# Substitutions in an antibody Fv against a Solobacterium phage protein

The target is a phage protein from Solobacterium: MHERRKGMVQVKVTQDYFDRERDKLMNVDDQFECSQERAELLTMFGVVKIVREDEEIIEETEVTAEE

The starting Fv, numbered sequentially along each chain: VH: QVQLQQPGAELVKPGASVKLSCKASGYTFTNYHMHWVKQRPGRGLEWIGRINPSNGDTKYNEKFKSKATLTVDKPSSTAYMQLSSLTSEDSAVYYCARGFGANGLLIAYWGQGTTVTVSS VL: QAVVTQESALTTSPGETVTLTCRSSTGAITESDFVNWVQEKPDHLFTGLIGGTFIQFPGVPARFSGSLIGNKAALTITGAQTEDEAIYFCALSEGEVSVFGGGTKLTVL

Modelled complex:
Amino acid sequence: MHERRKGMVQVKVTQDYFDRERDKLMNVDDQFECSQERAELLTMFGVVKIVREDEEIIEETEVTAEE
Amino acid sequence: QVQLQQPGAELVKPGASVKLSCKASGYTFTNYHMHWVKQRPGRGLEWIGRINPSNGDTKYNEKFKSKATLTVDKPSSTAYMQLSSLTSEDSAVYYCARGFGANGLLIAYWGQGTTVTVSS
Amino acid sequence: QAVVTQESALTTSPGETVTLTCRSSTGAITESDFVNWVQEKPDHLFTGLIGGTFIQFPGVPARFSGSLIGNKAALTITGAQTEDEAIYFCALSEGEVSVFGGGTKLTVL
Repeated sequence: MHERRKGMVQVKVTQDYFDRERDKLMNVDDQFECSQERAELLTMFGVVKIVREDEEIIEETEVTAEE
Repeated sequence: QVQLQQPGAELVKPGASVKLSCKASGYTFTNYHMHWVKQRPGRGLEWIGRINPSNGDTKYNEKFKSKATLTVDKPSSTAYMQLSSLTSEDSAVYYCARGFGANGLLIAYWGQGTTVTVSS
Repeated sequence: QAVVTQESALTTSPGETVTLTCRSSTGAITESDFVNWVQEKPDHLFTGLIGGTFIQFPGVPARFSGSLIGNKAALTITGAQTEDEAIYFCALSEGEVSVFGGGTKLTVL
């Protein structure tokens, strides 16, 4: 719960896929939480985009990654 | 449904060029990369390159940079691969295949392939 | 450029669990290699199956799963069926270039 802010991000599905980790069919526009590392992988696979409740957000201290 | 229509066969002479077509339907053509893959009998698959239909950007396997040229025609939703200076080593089945997701790293949907035969 | 190696052939029976592997000459395979599993059935019928270890393409049967085991990527078919008889390729991405393995011919008897 408190840990959510440390390394947890919200993602939004941009393409249907079956997620074996979640054992669930993900549909476009579905949202879920995962680690920053997992969100970056899912983005690289092209199935999600990262969405924060307040995306302009405040620099999370560790998120100045240029990528 | 995603469909990629390719001609079944092309018979060409050594030294000539051929332009292979891949007509896409069932999705928004400009939203996904198109890949091209070569298969020779008993030799597995070789990735040739990919093209982003929205802007024409390409990436090639270095082995094929001087052999293949990838283009698209947006109005007809058709991808093309031209093979130049044909030799017997170019006799193969050539597939177009659509990327999965926006970035195109994964290949998911395949055409049925065009068999190119280079003979004198 | 990496050489991607797969078993040339494997035999299984209906209902058995079988695992196909994929190895890179450059080192251990990780999620950042973007493993891509593809099935070829007779008459040049290619179907994408899996990306990485957690992305299954829509419509792919649940019996197919991907994993990382030791230094290798693996495709597991849990409860193989006769229609799974096919050639299976893995591909890895290296600097935006895809590299295919040699393919594994799976026979289901």

Nothing here is measured in a lab: every structure and every outcome is a computational prediction.

## Around target F45 and Q15

VL G52, in CDR-L2, just grazes target F45. Does VL G52A improve predicted binding, or is it a liability? It is a serious liability, and the Fv can no longer be placed on the target with confidence. There may be no room for even a methyl group, or the loop may need a backbone shape that glycine adopts most easily. The starting design remains the incumbent, the best so far and the base for the next variant.

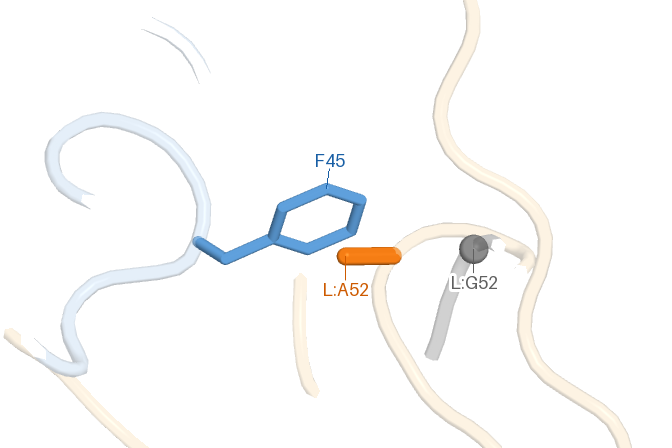
VL G52A beside target F45, overlaid on the incumbent's pose, with the old residue in gray, the new in orange and the target in blue. Dashes in these pictures mark polar contacts in a single prediction; the text counts only contacts that most of the models share.

VH Y32, in CDR-H1, hydrogen-bonds to target Q15. Is predicted binding preserved, improved or reduced by VH Y32W? It is sharply reduced, and no reliable complex emerges. Tryptophan lacks tyrosine's hydroxyl and has a larger ring system, so it probably fits this spot poorly.

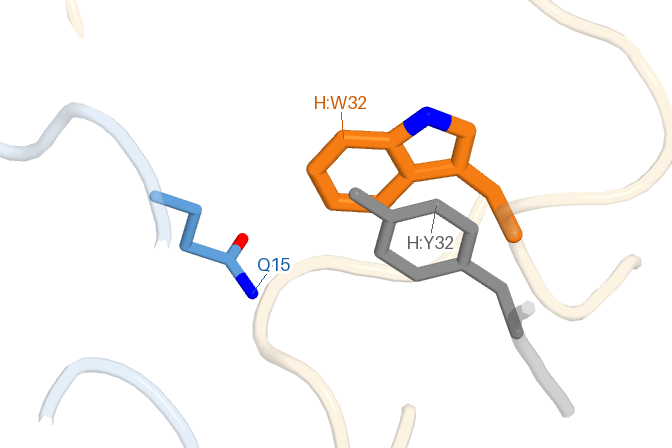
VH Y32W with target Q15.

VL F34, in CDR-L1, lies against target L41, M44 and F45. How should VL F34Y rank against the incumbent in modelled binding? Below it. The variant's placement is uncertain, but those three neighbours are all hydrophobic, so the added hydroxyl may be buried without a partner.

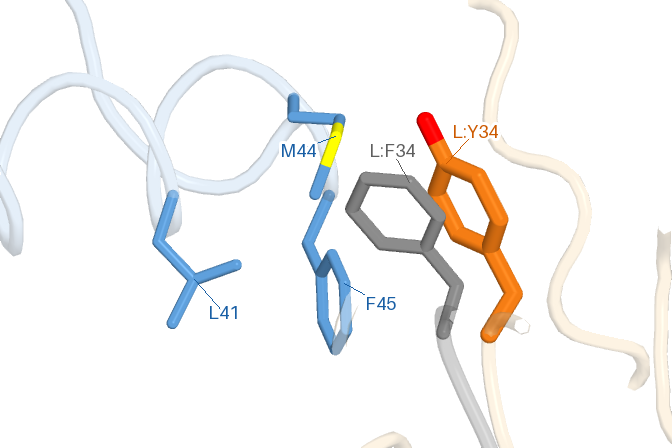
VL F34Y with target L41, M44 and F45.

VH L106 rests on target F45, while VL I55 contacts target Y17, F45 and V47. Is VH L106F together with VL I55M likely to harm binding? Yes, the pair is predicted to be harmful. Both new side chains keep the old partners and a little packing appears elsewhere, but VL Q56 loses its hydrogen bond to target R20. The new shapes may fit less comfortably, though neither substitution can be blamed alone.

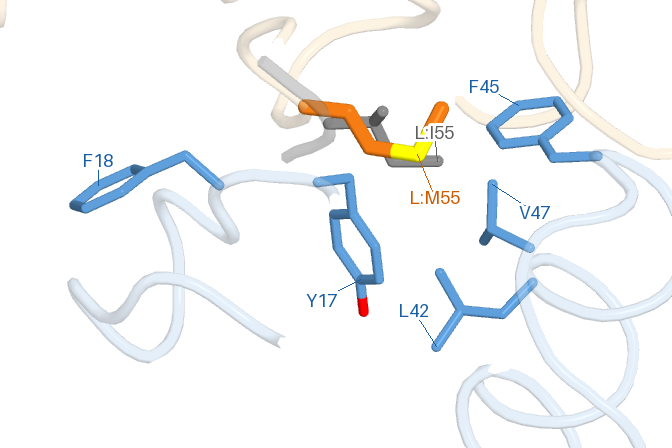
VL I55M with target Y17, F18, L42, F45 and V47.

## CDR-L2 and CDR-H3 along the target backbone

VL Q56 pairs its backbone with that of target F18, packs against target F18 and R20, and hydrogen-bonds to that arginine. Does VL Q56H favour or disfavour binding? It favours binding in the prediction, and this variant becomes the incumbent.

Histidine keeps all those contacts, and its flat ring may sit better against the aromatic and guanidinium groups. Elsewhere, the backbone of VH L105 now bonds to that of target M44, the backbone of VL F64 bonds to target R20, and VL F54 reaches target E21. The bond from VH Y32 to target Q15 disappears.

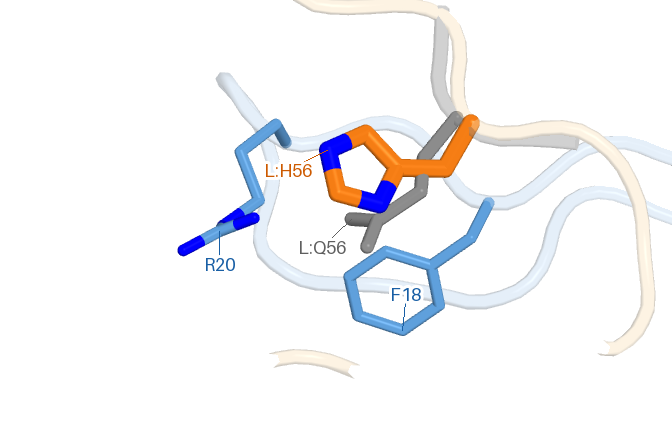
VL Q56H with target F18 and R20.

VH G104, in CDR-H3, only brushes target M44, F45 and G46. With VH G104S present, would the Fv be a poorer binder? No, it is predicted to be a better one, and the serine is carried forward. It hydrogen-bonds to the backbone of target F45, which probably anchors a loosely held part of the loop while adding little bulk.

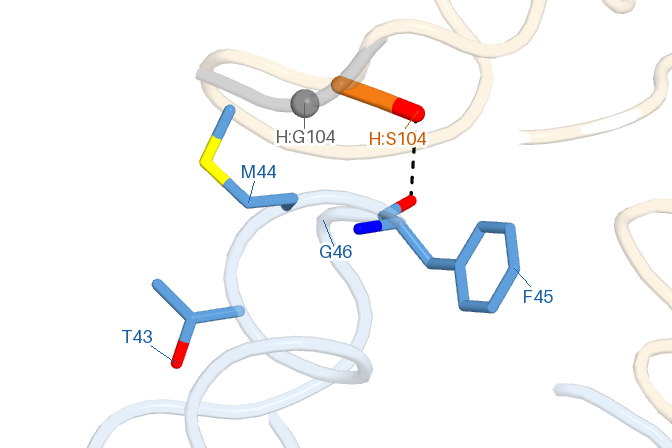
VH G104S with target T43, M44, F45 and G46.

VH A102 lightly touches target G46, and VL H56 sits against target F18 and R20, hydrogen-bonding to both. Does combining VH A102S with VL H56L improve computed binding, or is it a liability? It is a major liability. VH S102 forms a backbone bond with target G46, and VL L56 keeps the packing and backbone pairing, but target R20 loses its bonds to VL positions 56 and 64. Leucine may be a poor neighbour for arginine, although the two substitutions are not tested separately.

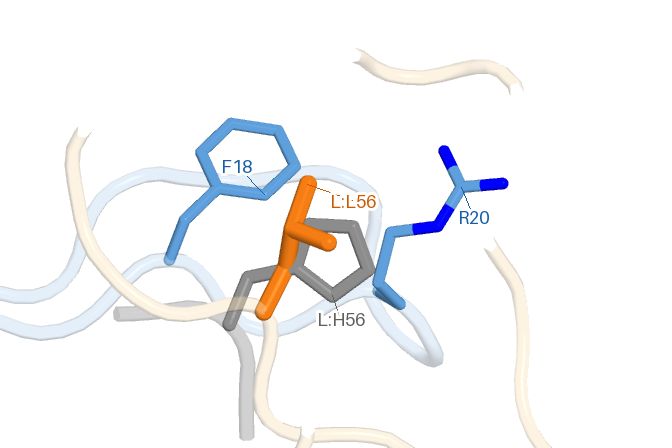
VL H56L with target F18 and R20.

## CDR-L3 and CDR-L1

VL G95, in CDR-L3, makes no consistent contact with the target. Is modelled binding preserved, improved or reduced after VL G95R? It is preserved, so the incumbent stays. The arginine finds no lasting partner either, which probably explains the tolerance. VL H56 loses its hydrogen bond to target R20 at no apparent cost.

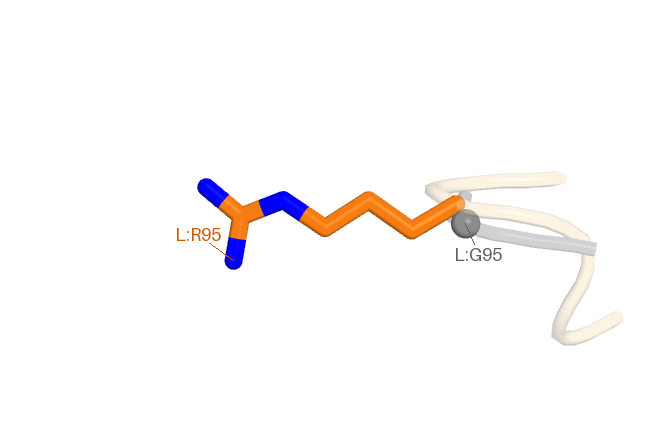
VL G95R, with no target residue near enough to draw.

VL E31, in CDR-L1, leans on target L41 and lies near the like charge of target E21. Where should VL E31M rank in predicted binding? Far below the incumbent. Methionine removes the like-charge pairing but only skims target L41 and F45, and the Fv shifts. VH L105 loses its hold on target M44, and VL F34 leaves target L41. The glutamate seems to help set the docking orientation.

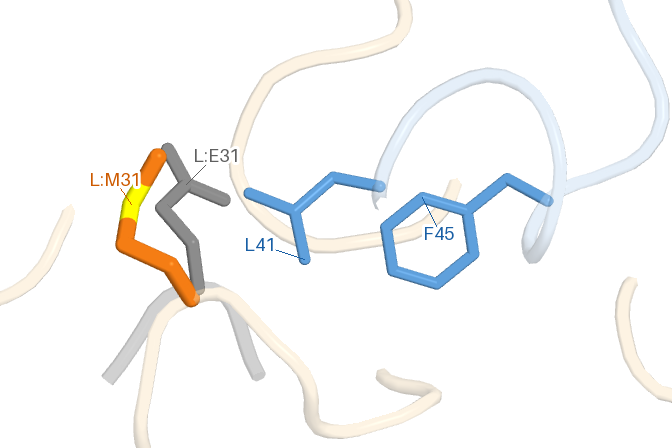
VL E31M with target L41 and F45.

## The CDR-H3 tip and the flanks of CDR-L2

VH S104 hydrogen-bonds to the backbone of target F45. Is VH S104P likely to be harmful? Yes, predicted binding falls steeply. Proline has no stable target contact, VH L105 lets go of target M44, and VL F34 loses target L41. New hydrogen bonds to target Q15 and G46 do not compensate. Losing the hydroxyl and constraining the backbone probably both count against proline.

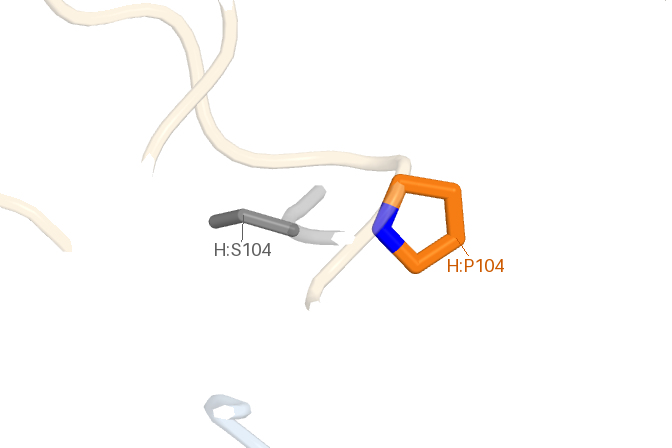
VH S104P, with the incumbent overlaid on the variant's pose and no target residue near enough to draw.

VL P58 makes only glancing contact with target D16. Does VL P58H favour or disfavour binding? It disfavours modelled binding. Histidine finds no regular partner, and target R20 loses its bonds to both VL H56 and VL F64. Proline's rigidity may help hold this stretch of VL in position.

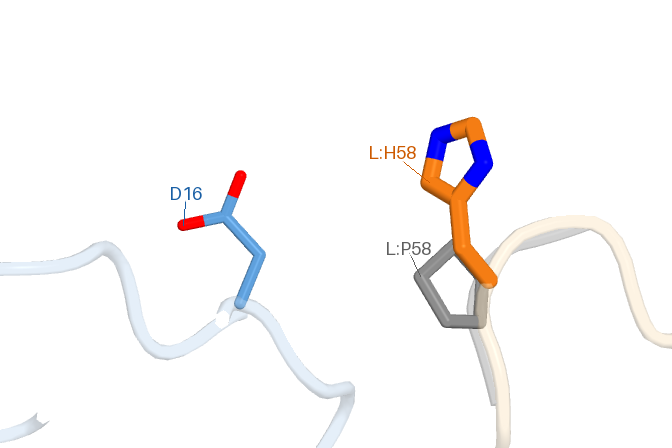
VL P58H with target D16.

VL T53 has no persistent target contact. Suppose VL T53R were present: would the Fv bind more poorly? Yes, much more poorly by prediction, with no dependable docking arrangement. Threonine's contacts do not explain this, but a long, charged side chain may disturb the neighbouring CDR-L2 residues that do meet the target.

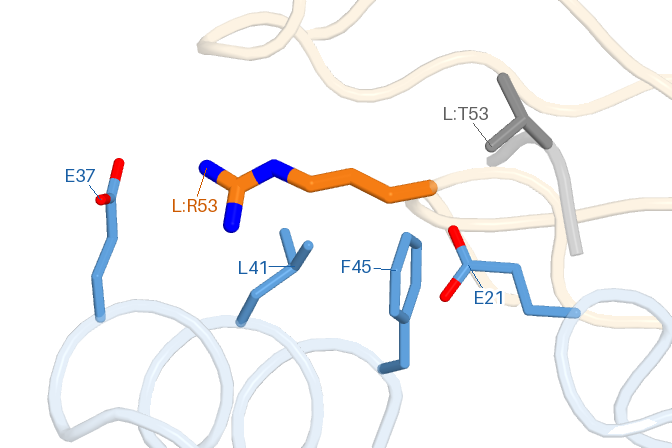
VL T53R overlaid on the incumbent's pose, with target E21, E37, L41 and F45.

## Facing target M44 to G46 and Q15

VH L105 packs against target M44 and shares a backbone hydrogen bond with it, while VH L106 rests on target F45. Do VH L105I and L106G together improve binding, or are they a liability? They improve predicted binding, and both join the incumbent.

VH I105 keeps both interactions with target M44 and also reaches target F45, which VH G106 now scarcely meets. Target F45 gains a backbone bond with VH G101 and packing from VH S104, while losing contact with VL F54. Elsewhere, the bond from VL H56 to target R20 goes, and VL E31 approaches the like charge of target E37. Glycine may let CDR-H3 settle closer while isoleucine takes over the packing, but the credit belongs to the pair.

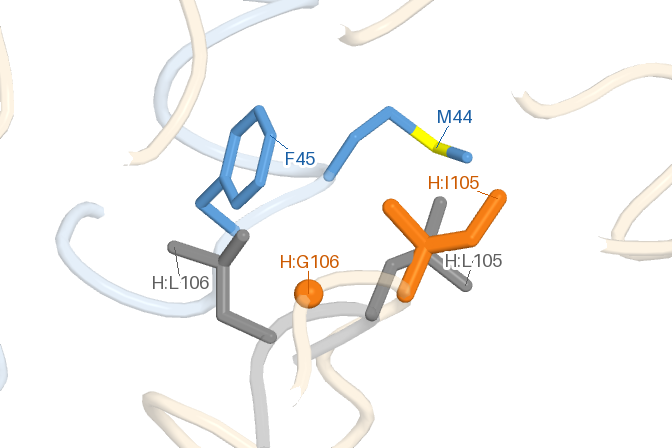
VH L105I and L106G with target M44 and F45.

VH A102 is in marginal contact with target G46. Is computed binding preserved, improved or reduced by VH A102V? It is preserved, and the incumbent keeps alanine. The valine's backbone bonds to that of target G46, while target R20 gains packing from VL F54 and loses its bond to VL F64. These changes may offset one another, and the larger side chain appears to add little.

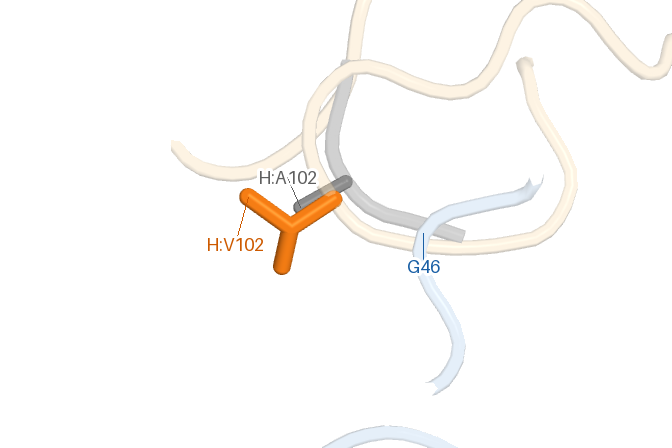
VH A102V with target G46.

In the incumbent, VH Y32 now only grazes target Q15, and VL T53 just reaches target E21. How should VH Y32Q with VL T53N rank in predicted binding? Far below the incumbent, with no trustworthy placement on the target. Such light contacts do not account for the drop. Either residue may support its loop's shape, but their effects cannot be separated here.

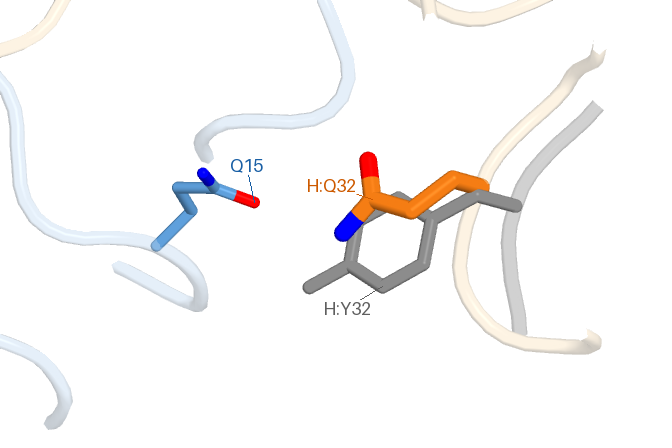
VH Y32Q overlaid on the incumbent's pose, with target Q15.

VH S104 both packs against target F45 and hydrogen-bonds to its backbone. Is VH S104K likely to harm binding? Yes, the predicted harm is large. Lysine loses both interactions and merely brushes target M44. It is probably too long to place its polar group where serine's hydroxyl sits.

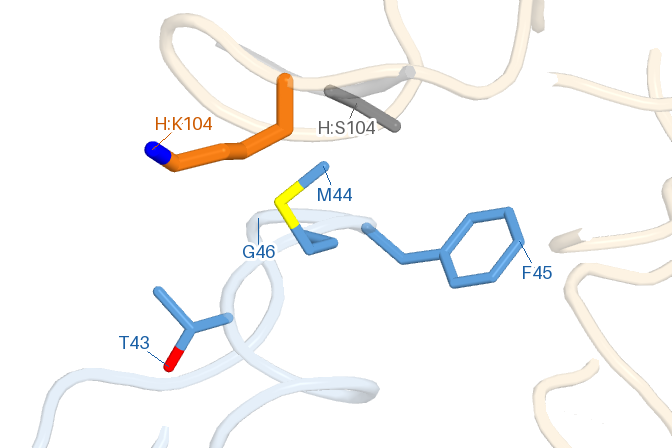
VH S104K with target T43, M44, F45 and G46.

## The whole interface

The best design carries VL Q56H and VH G104S, L105I and L106G. Its complex is modelled with confidence, and its predicted binding is far better than that of the starting Fv.

Its sequence is: VH: QVQLQQPGAELVKPGASVKLSCKASGYTFTNYHMHWVKQRPGRGLEWIGRINPSNGDTKYNEKFKSKATLTVDKPSSTAYMQLSSLTSEDSAVYYCARGFGANSIGIAYWGQGTTVTVSS VL: QAVVTQESALTTSPGETVTLTCRSSTGAITESDFVNWVQEKPDHLFTGLIGGTFIHFPGVPARFSGSLIGNKAALTITGAQTEDEAIYFCALSEGEVSVFGGGTKLTVL

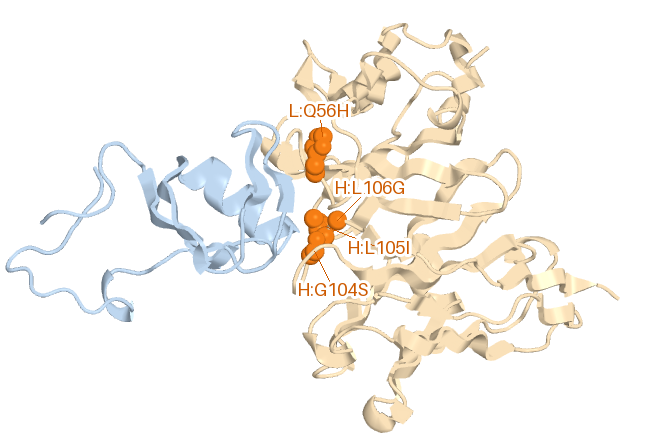
The final complex, with the target in pale blue, the Fv in pale orange and the side chains that differ from the start as orange spheres.

The predictions favour hydrophobic cover for the target's helical L41, L42, M44 and F45, supplied by VL F34, F54 and I55 and by VH I105. Backbone hydrogen bonds frame this patch: VL F54 and H56 pair with target R20 and F18, and VH G101 and I105 pair with target F45 and M44.

They also favour a small hydrogen-bonding serine at VH 104, followed by isoleucine and glycine together, and a flat, polar histidine at VL 56 against target F18 and R20. Glutamate is worth keeping at VL 31, where in the final model it packs against target L41 and forms a salt bridge with target R38, despite nearby negative charge.

The same predictions argue against proline or lysine at VH 104, a hydroxyl on VL F34 and tryptophan at VH 32. They also discourage added bulk at VL G52, T53 and P58, which have little direct contact but appear to support the way CDR-L2 meets the target.